Q: The target is a Roadblock/LAMTOR2 domain-containing protein from an unclassified Polaromonas: MASDEFRAAWARLNEDCPQVQGAVLATREGLLLSASGCLQDEVSAASAADLAERVEQNLSLMVSTQCSELLIWAAPSVWYLTRLAVPCVLMVCATPACRTGALRLAGQNVARQLSQLLVQAELSAREERDCPAP

The starting design is a 63-residue minibinder: SEVERRASELNNRIIEIFVKILEAERRIEAGEDTAEAREELARLLAEHRRVEKEYLKFMKENQ

Computed backbone of the complex, before any changes:
Amino acid sequence: MASDEFRAAWARLNEDCPQVQGAVLATREGLLLSASGCLQDEVSAASAADLAERVEQNLSLMVSTQCSELLIWAAPSVWYLTRLAVPCVLMVCATPACRTGALRLAGQNVARQLSQLLVQAELSAREERDCPAP
Amino acid sequence: SEVERRASELNNRIIEIFVKILEAERRIEAGEDTAEAREELARLLAEHRRVEKEYLKFMKENQ
């Protein structure tokens, strides 16, 4: 089931970067899709989506480019935010003991894995709709 | 376990609703921007919020 795959993705994230304290996967509108650890709450999905949108809006005023990922040092934590291949964002929180390169790599890997899972869910739904039963 | 099974069920419903939201948004972007399409999107968003709250409440109660 899809939820088993999300749990496996979160477990792999922690294996790759043991300093991760939590993660949240949200739609661009701020709806929760999945979360783990300290970000499994009512505000984190909306906050992640809002942060991504605010950064994009401000950067687009200065440069003609899209912001694909962020690393944020905000004691006592380090944060990683990235966009997925679907209209979603991933936000990860880690302790400052975390090497930022390891956090970024772990975050990129799980974002790719989550993107694949969501794309597959969408394709499966289309096949069921486009293949009517006799 | 039963707790894990229920958590999985709720999360799967969340993903299913998300896929429907994506499809509804794409139809509106492609030009099917009608009152009926907007009402369907609003219904899906409300349903997602309801299931999201149920999931978070369940997880909090079962930690």

Where do they meet?

A: The binder's first helix lies against the target's strand residue Leu33 and both terminal helices, including Phe6, Leu118 and Glu122. Its second helix covers the target's loop residues Leu31, Leu32, Asp41 and Glu42. All structures and changes in binding here are predictions, not measurements.

Q: With that design as the baseline, what does H48Q+L56R do?

A: Predicted binding is weaker. In the second helix, Arg56 forms a salt bridge with target Glu42, but both replaced positions let go of target Leu32, and the binder shifts. Uncovering that leucine may cost more than the charge pair returns.

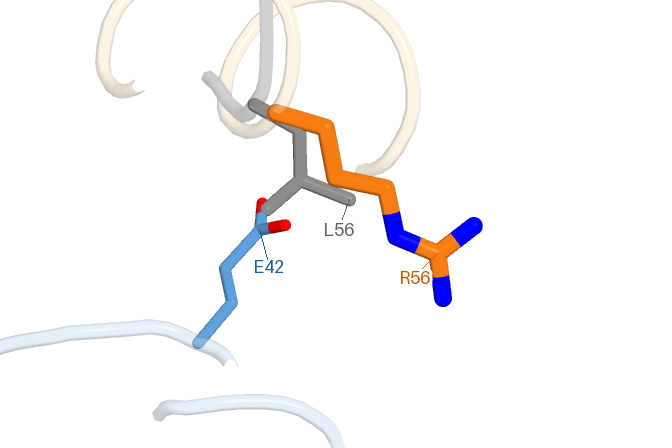
L56R beside target Glu42, with the old binder overlaid on the new pose, the old side chain gray, the new orange and the target blue. Dashes in these pictures mark polar contacts in a single prediction; some don't hold up in repeat predictions, and the text doesn't count them.

Q: What about E23Y+H48I?

A: It ranks about the same, so the baseline stays. Binder position 23 trades a salt bridge with target Arg129 for packing against target Arg126. Ile48 keeps target Leu31 but loses the hydrogen bond to the Leu32 backbone, suggesting that this bond is dispensable or compensated for.

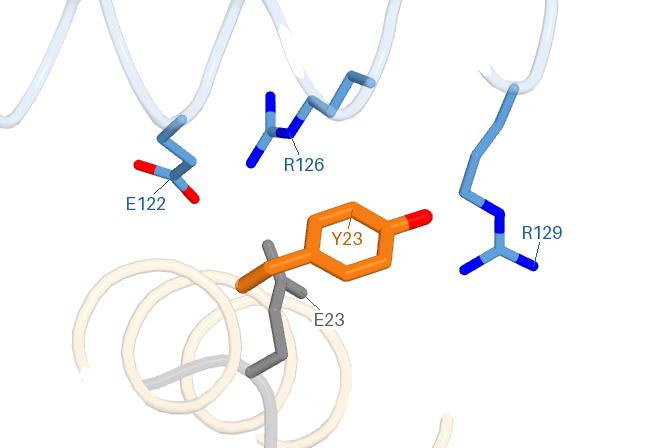
E23Y with target Glu122, Arg126 and Arg129.

Q: And R50A+Q63A?

A: The modelled interaction is essentially unchanged. The binder's Arg50 has no lasting partner on the target, and its terminal Gln63 only grazes target Gln40, so alanine removes little from the interface.

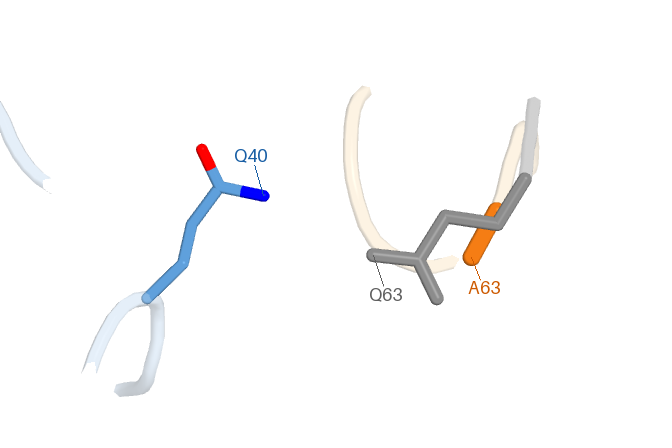
Q63A near target Gln40.

Q: How does F18A+R26G+E52D fare?

A: It underperforms in silico, and no reliable bound arrangement emerges. In the baseline, binder Phe18 nestles among target Thr27, Leu33, Cys88 and Leu118, Arg26 pairs with target Glu122, and Glu52 bonds to the target's Leu32 backbone. Shortening any of these could hurt, as could glycine within a helix.

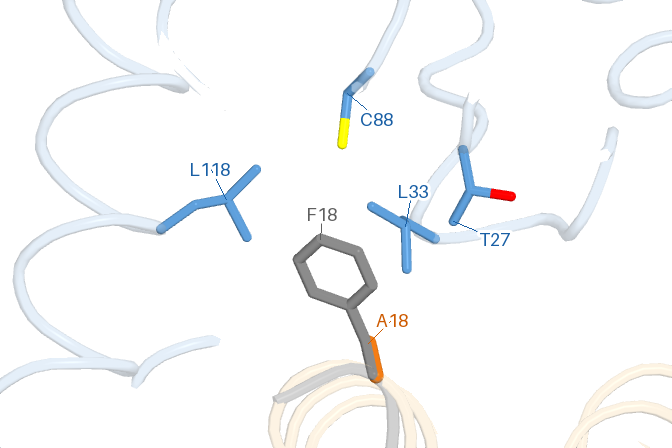
F18A overlaid on the earlier pose, with target Thr27, Leu33, Cys88 and Leu118.

Q: What happens with V19H+R27D?

A: The calculation disfavors it and cannot place the binder with confidence. Asp27 should relieve repulsion from target Arg129, so suspicion falls on His19, larger and more polar than the valine that rests against target Ala121 and Glu122. Neither replacement is tested alone, though.

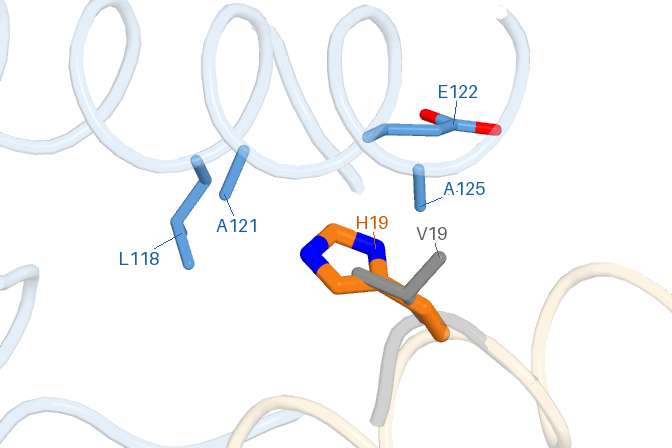
V19H with target Leu118, Ala121, Glu122 and Ala125.

Q: And N12L+V19Y?

A: Predicted binding is much weaker, with no trustworthy pose. Leucine cannot reproduce the hydrogen bond from binder Asn12 to the backbone of target Ser3, and tyrosine may crowd the target's C-terminal helix.

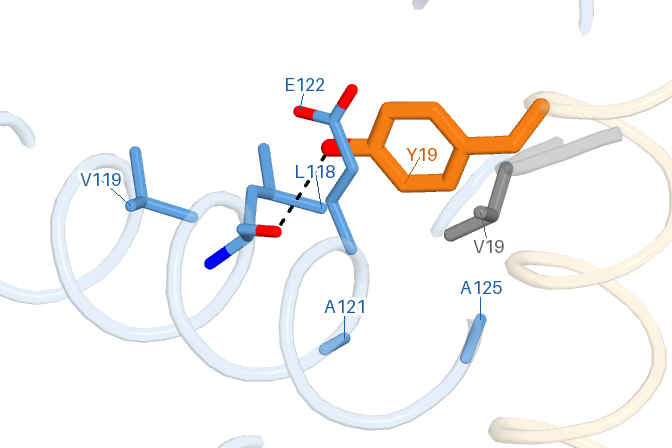
V19Y with target Leu118, Val119, Ala121, Glu122 and Ala125.

Q: What does L22V+E52W+L56K give?

A: It ranks far worse. Its placement is uncertain, leaving only the old contacts as clues: binder Leu22 touches target Pro87, while binder Glu52 and Leu56 both hold target Leu32. A bulky ring and a new charge may disrupt the fit around that loop.

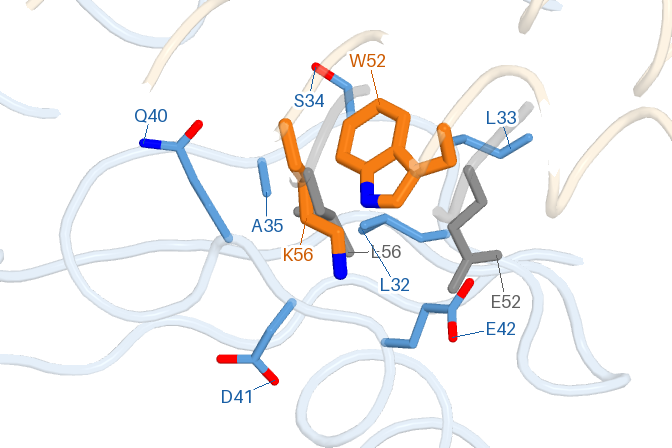
E52W+L56K with target Leu32, Leu33, Ser34, Ala35, Gln40, Asp41 and Glu42.

Q: How about N11H+A37T?

A: The modelled interaction gets much stronger, and this becomes the baseline. In the first helix, His11 keeps asparagine's hydrogen bond to the target's Leu33 backbone, adds bonds to target Ser3 and Ser34, and sets its ring against target Phe6. Binder Thr37 makes no persistent contact, so histidine, which can both pack and hydrogen-bond, is the likelier cause.

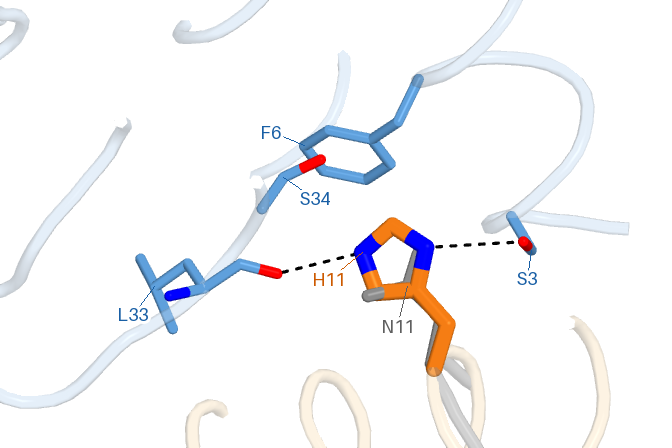
N11H with target Ser3, Phe6, Leu33 and Ser34.

Q: From there, what does F18E+R26K do?

A: It is heavily disfavored by the calculation, which finds no dependable pose. Lysine preserves the charge at binder position 26, whereas glutamate would put a charge into the largely nonpolar patch that Phe18 fills. That seems the greater liability.

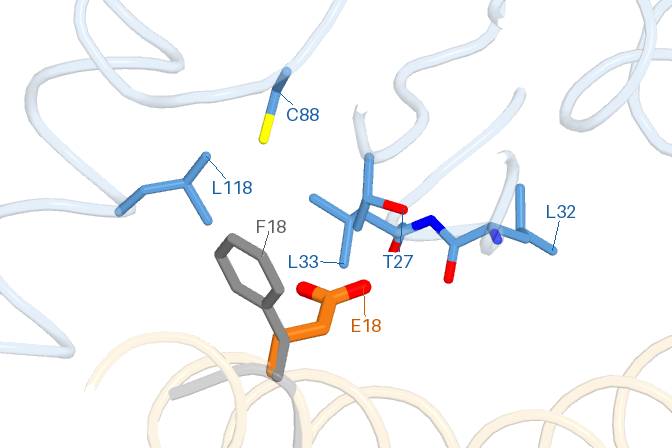
F18E overlaid on the earlier pose, with target Thr27, Leu32, Leu33, Cys88 and Leu118.

Q: And I15V+E52M?

A: It underperforms by a wide margin in silico. The binder's shorter Val15 still reaches target Phe6 but no longer Leu33. Met52 lies against target Leu32 and Glu42 but gives up the backbone hydrogen bond, and binder His11 loses its bond to target Ser3. Either replacement could be responsible.

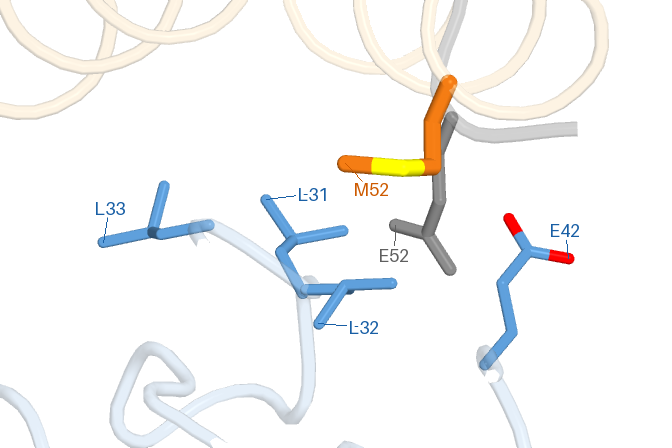
E52M with target Leu31, Leu32, Leu33 and Glu42.

Q: What comes of E25K+F58H?

A: Predicted binding is stronger, and both replacements join the baseline. Binder Glu25 sits close to another negative charge, target Glu29, and lysine turns that repulsion into a salt bridge. This probably explains the gain, since neither side chain at binder position 58 engages the target steadily.

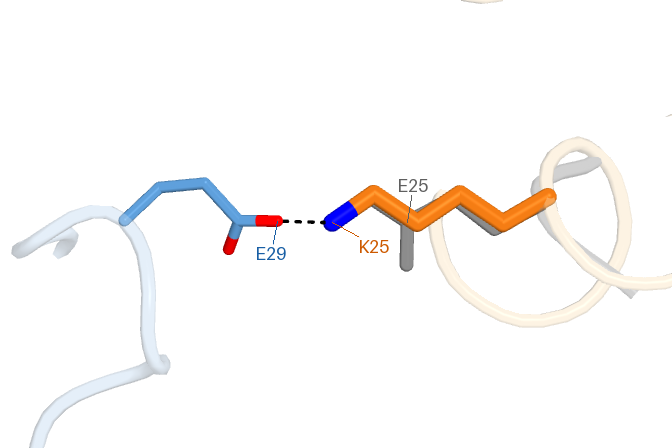
E25K with target Glu29.

Q: What about R43A+M59L?

A: The ranking hardly moves. In the second helix, position 43 stays off the interface, and Leu59 leans on target Gln40 much as methionine does.

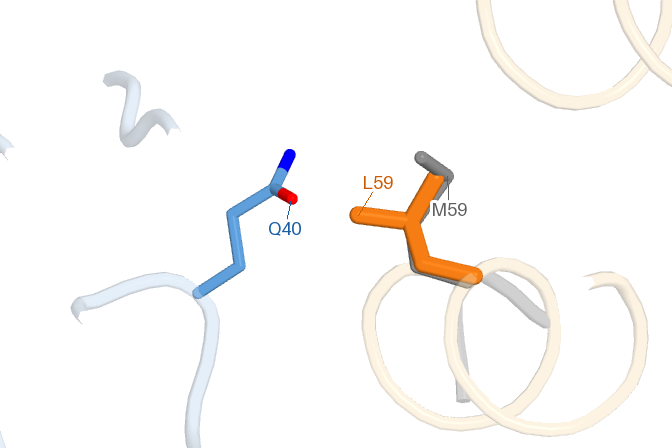
M59L with target Gln40.

Q: And the combination I28M+M59L?

A: It too is level with the baseline in silico. Binder position 28 has no stable contact before or after, and Leu59 again meets target Gln40. Neither step containing M59L is carried forward.

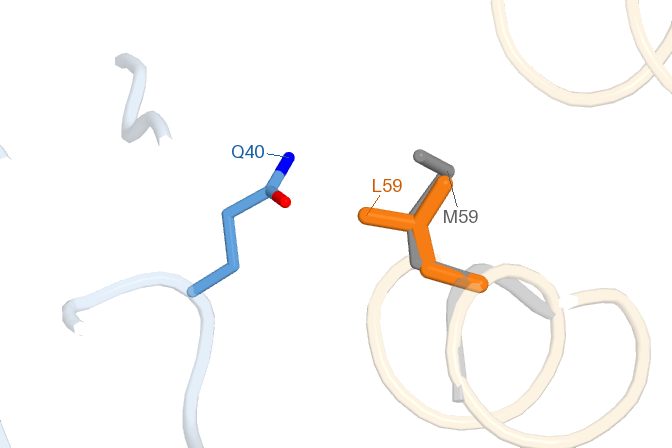
M59L beside target Gln40.

Q: How does S8A+K53R+K60R compare?

A: Predicted binding stays about the same, and nothing is kept. Binder Ser8 only brushes the target's N-terminal helix, as does alanine, and position 53 remains unengaged. Arg60 gains a salt bridge with target Glu42, which shows that a new charge pair need not lift the ranking.

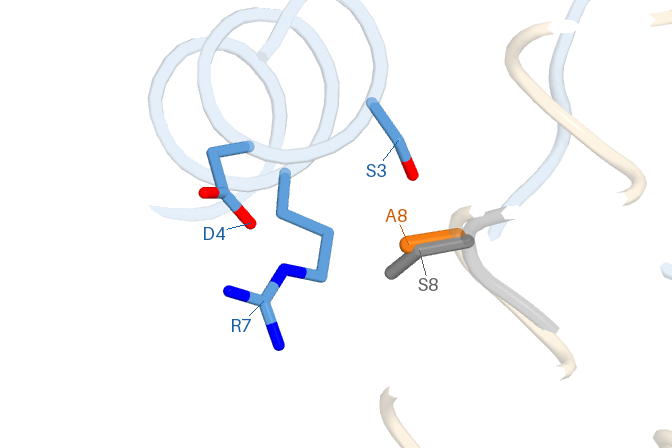
S8A with target Ser3, Asp4 and Arg7.

Q: What does I21T+E39A+K60R do?

A: It ranks better and becomes the baseline. Binder position 21 loses a glancing contact with target Leu31, and none of the new side chains holds the target steadily, not even Arg60. Elsewhere, binder Leu45 gains packing against target Glu29, while Phe18 and His48 each lose some. These contacts do not explain the gain.

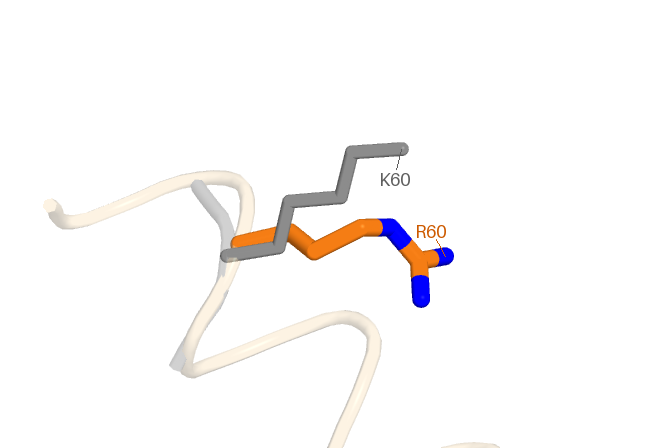
K60R, with no target residue close enough to draw.

Q: And L45Y+H48R?

A: The modelled interaction gets much weaker. Binder Tyr45 loses leucine's contact with target Glu29 and only skims Leu31. Arg48 retains histidine's contacts, but binder Arg49 comes away from target Leu31. The larger side chains may fit poorly along this loop, though their effects cannot be separated.

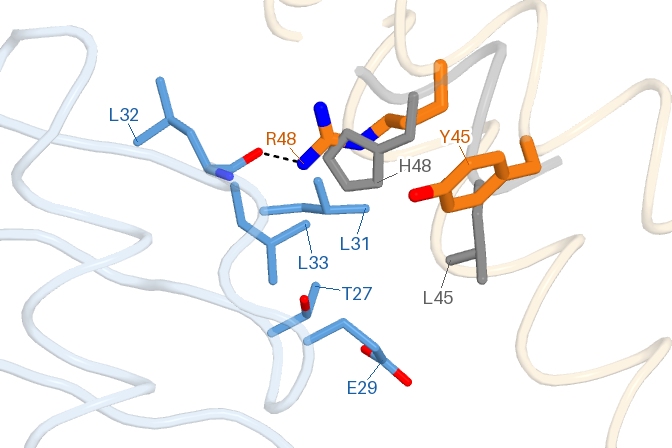
L45Y+H48R with target Thr27, Glu29, Leu31, Leu32 and Leu33.

Q: What happens with V19P+E52Q?

A: The calculation has no clear preference, so the baseline stands. Although proline often strains helices, binder Pro19 keeps target Ala121 and Glu122 and adds Ala125, consistent with a site suited to compact residues. Gln52 preserves the bond to the target's Leu32 backbone, suggesting that reach and hydrogen bonding matter more there than charge.

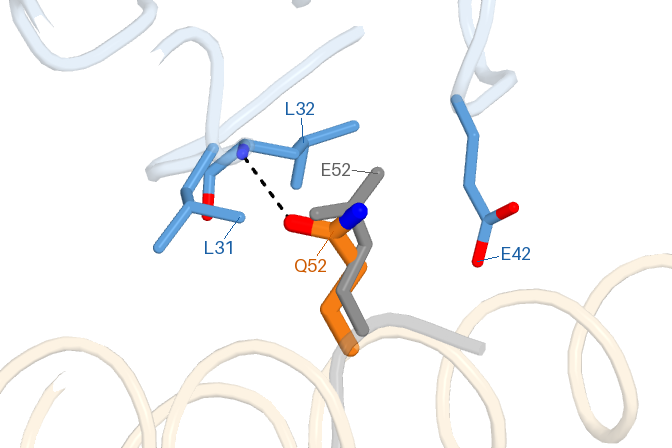
E52Q with target Leu31, Leu32 and Glu42.

Q: Which design is best overall?

A: The one carrying N11H+I21T+E25K+A37T+E39A+F58H+K60R, which far outperforms the start in silico and has a confidently predicted interface: SEVERRASELHNRIIEIFVKTLEAKRRIEAGEDTAETRAELARLLAEHRRVEKEYLKHMRENQ

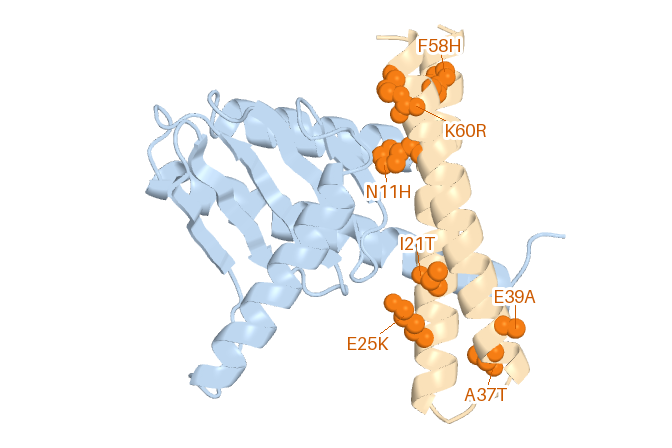
The final complex, with the target pale blue, the binder pale orange and side chains that differ from the start as orange spheres.

Q: What does this target want from a binder?

A: On the binder's first helix, the predictions favor a nonpolar stripe of Ile14, Ile15, Phe18 and Leu22 over target Phe6, Leu33, Pro87 and Leu118, with a compact residue at 19. Around it, they favor histidine at 11, bonding near target Ser3 and Leu33, and a positive charge at 25, facing target Glu29. Binder Glu23 and Arg26 pair with target Arg129 and Glu122, though Glu23 appears replaceable.

On the second helix, they favor glutamate or glutamine at 52 to bond with the target's Leu32 backbone, and leucines at 45 and 56 against the target's loops.

Disfavored designs shrink or charge binder position 18, shorten 15, put large rings at 19 or 45, make 56 positive, or change the reach or bonding ability of 52. Each of these replacements comes with others, so its individual role remains an inference.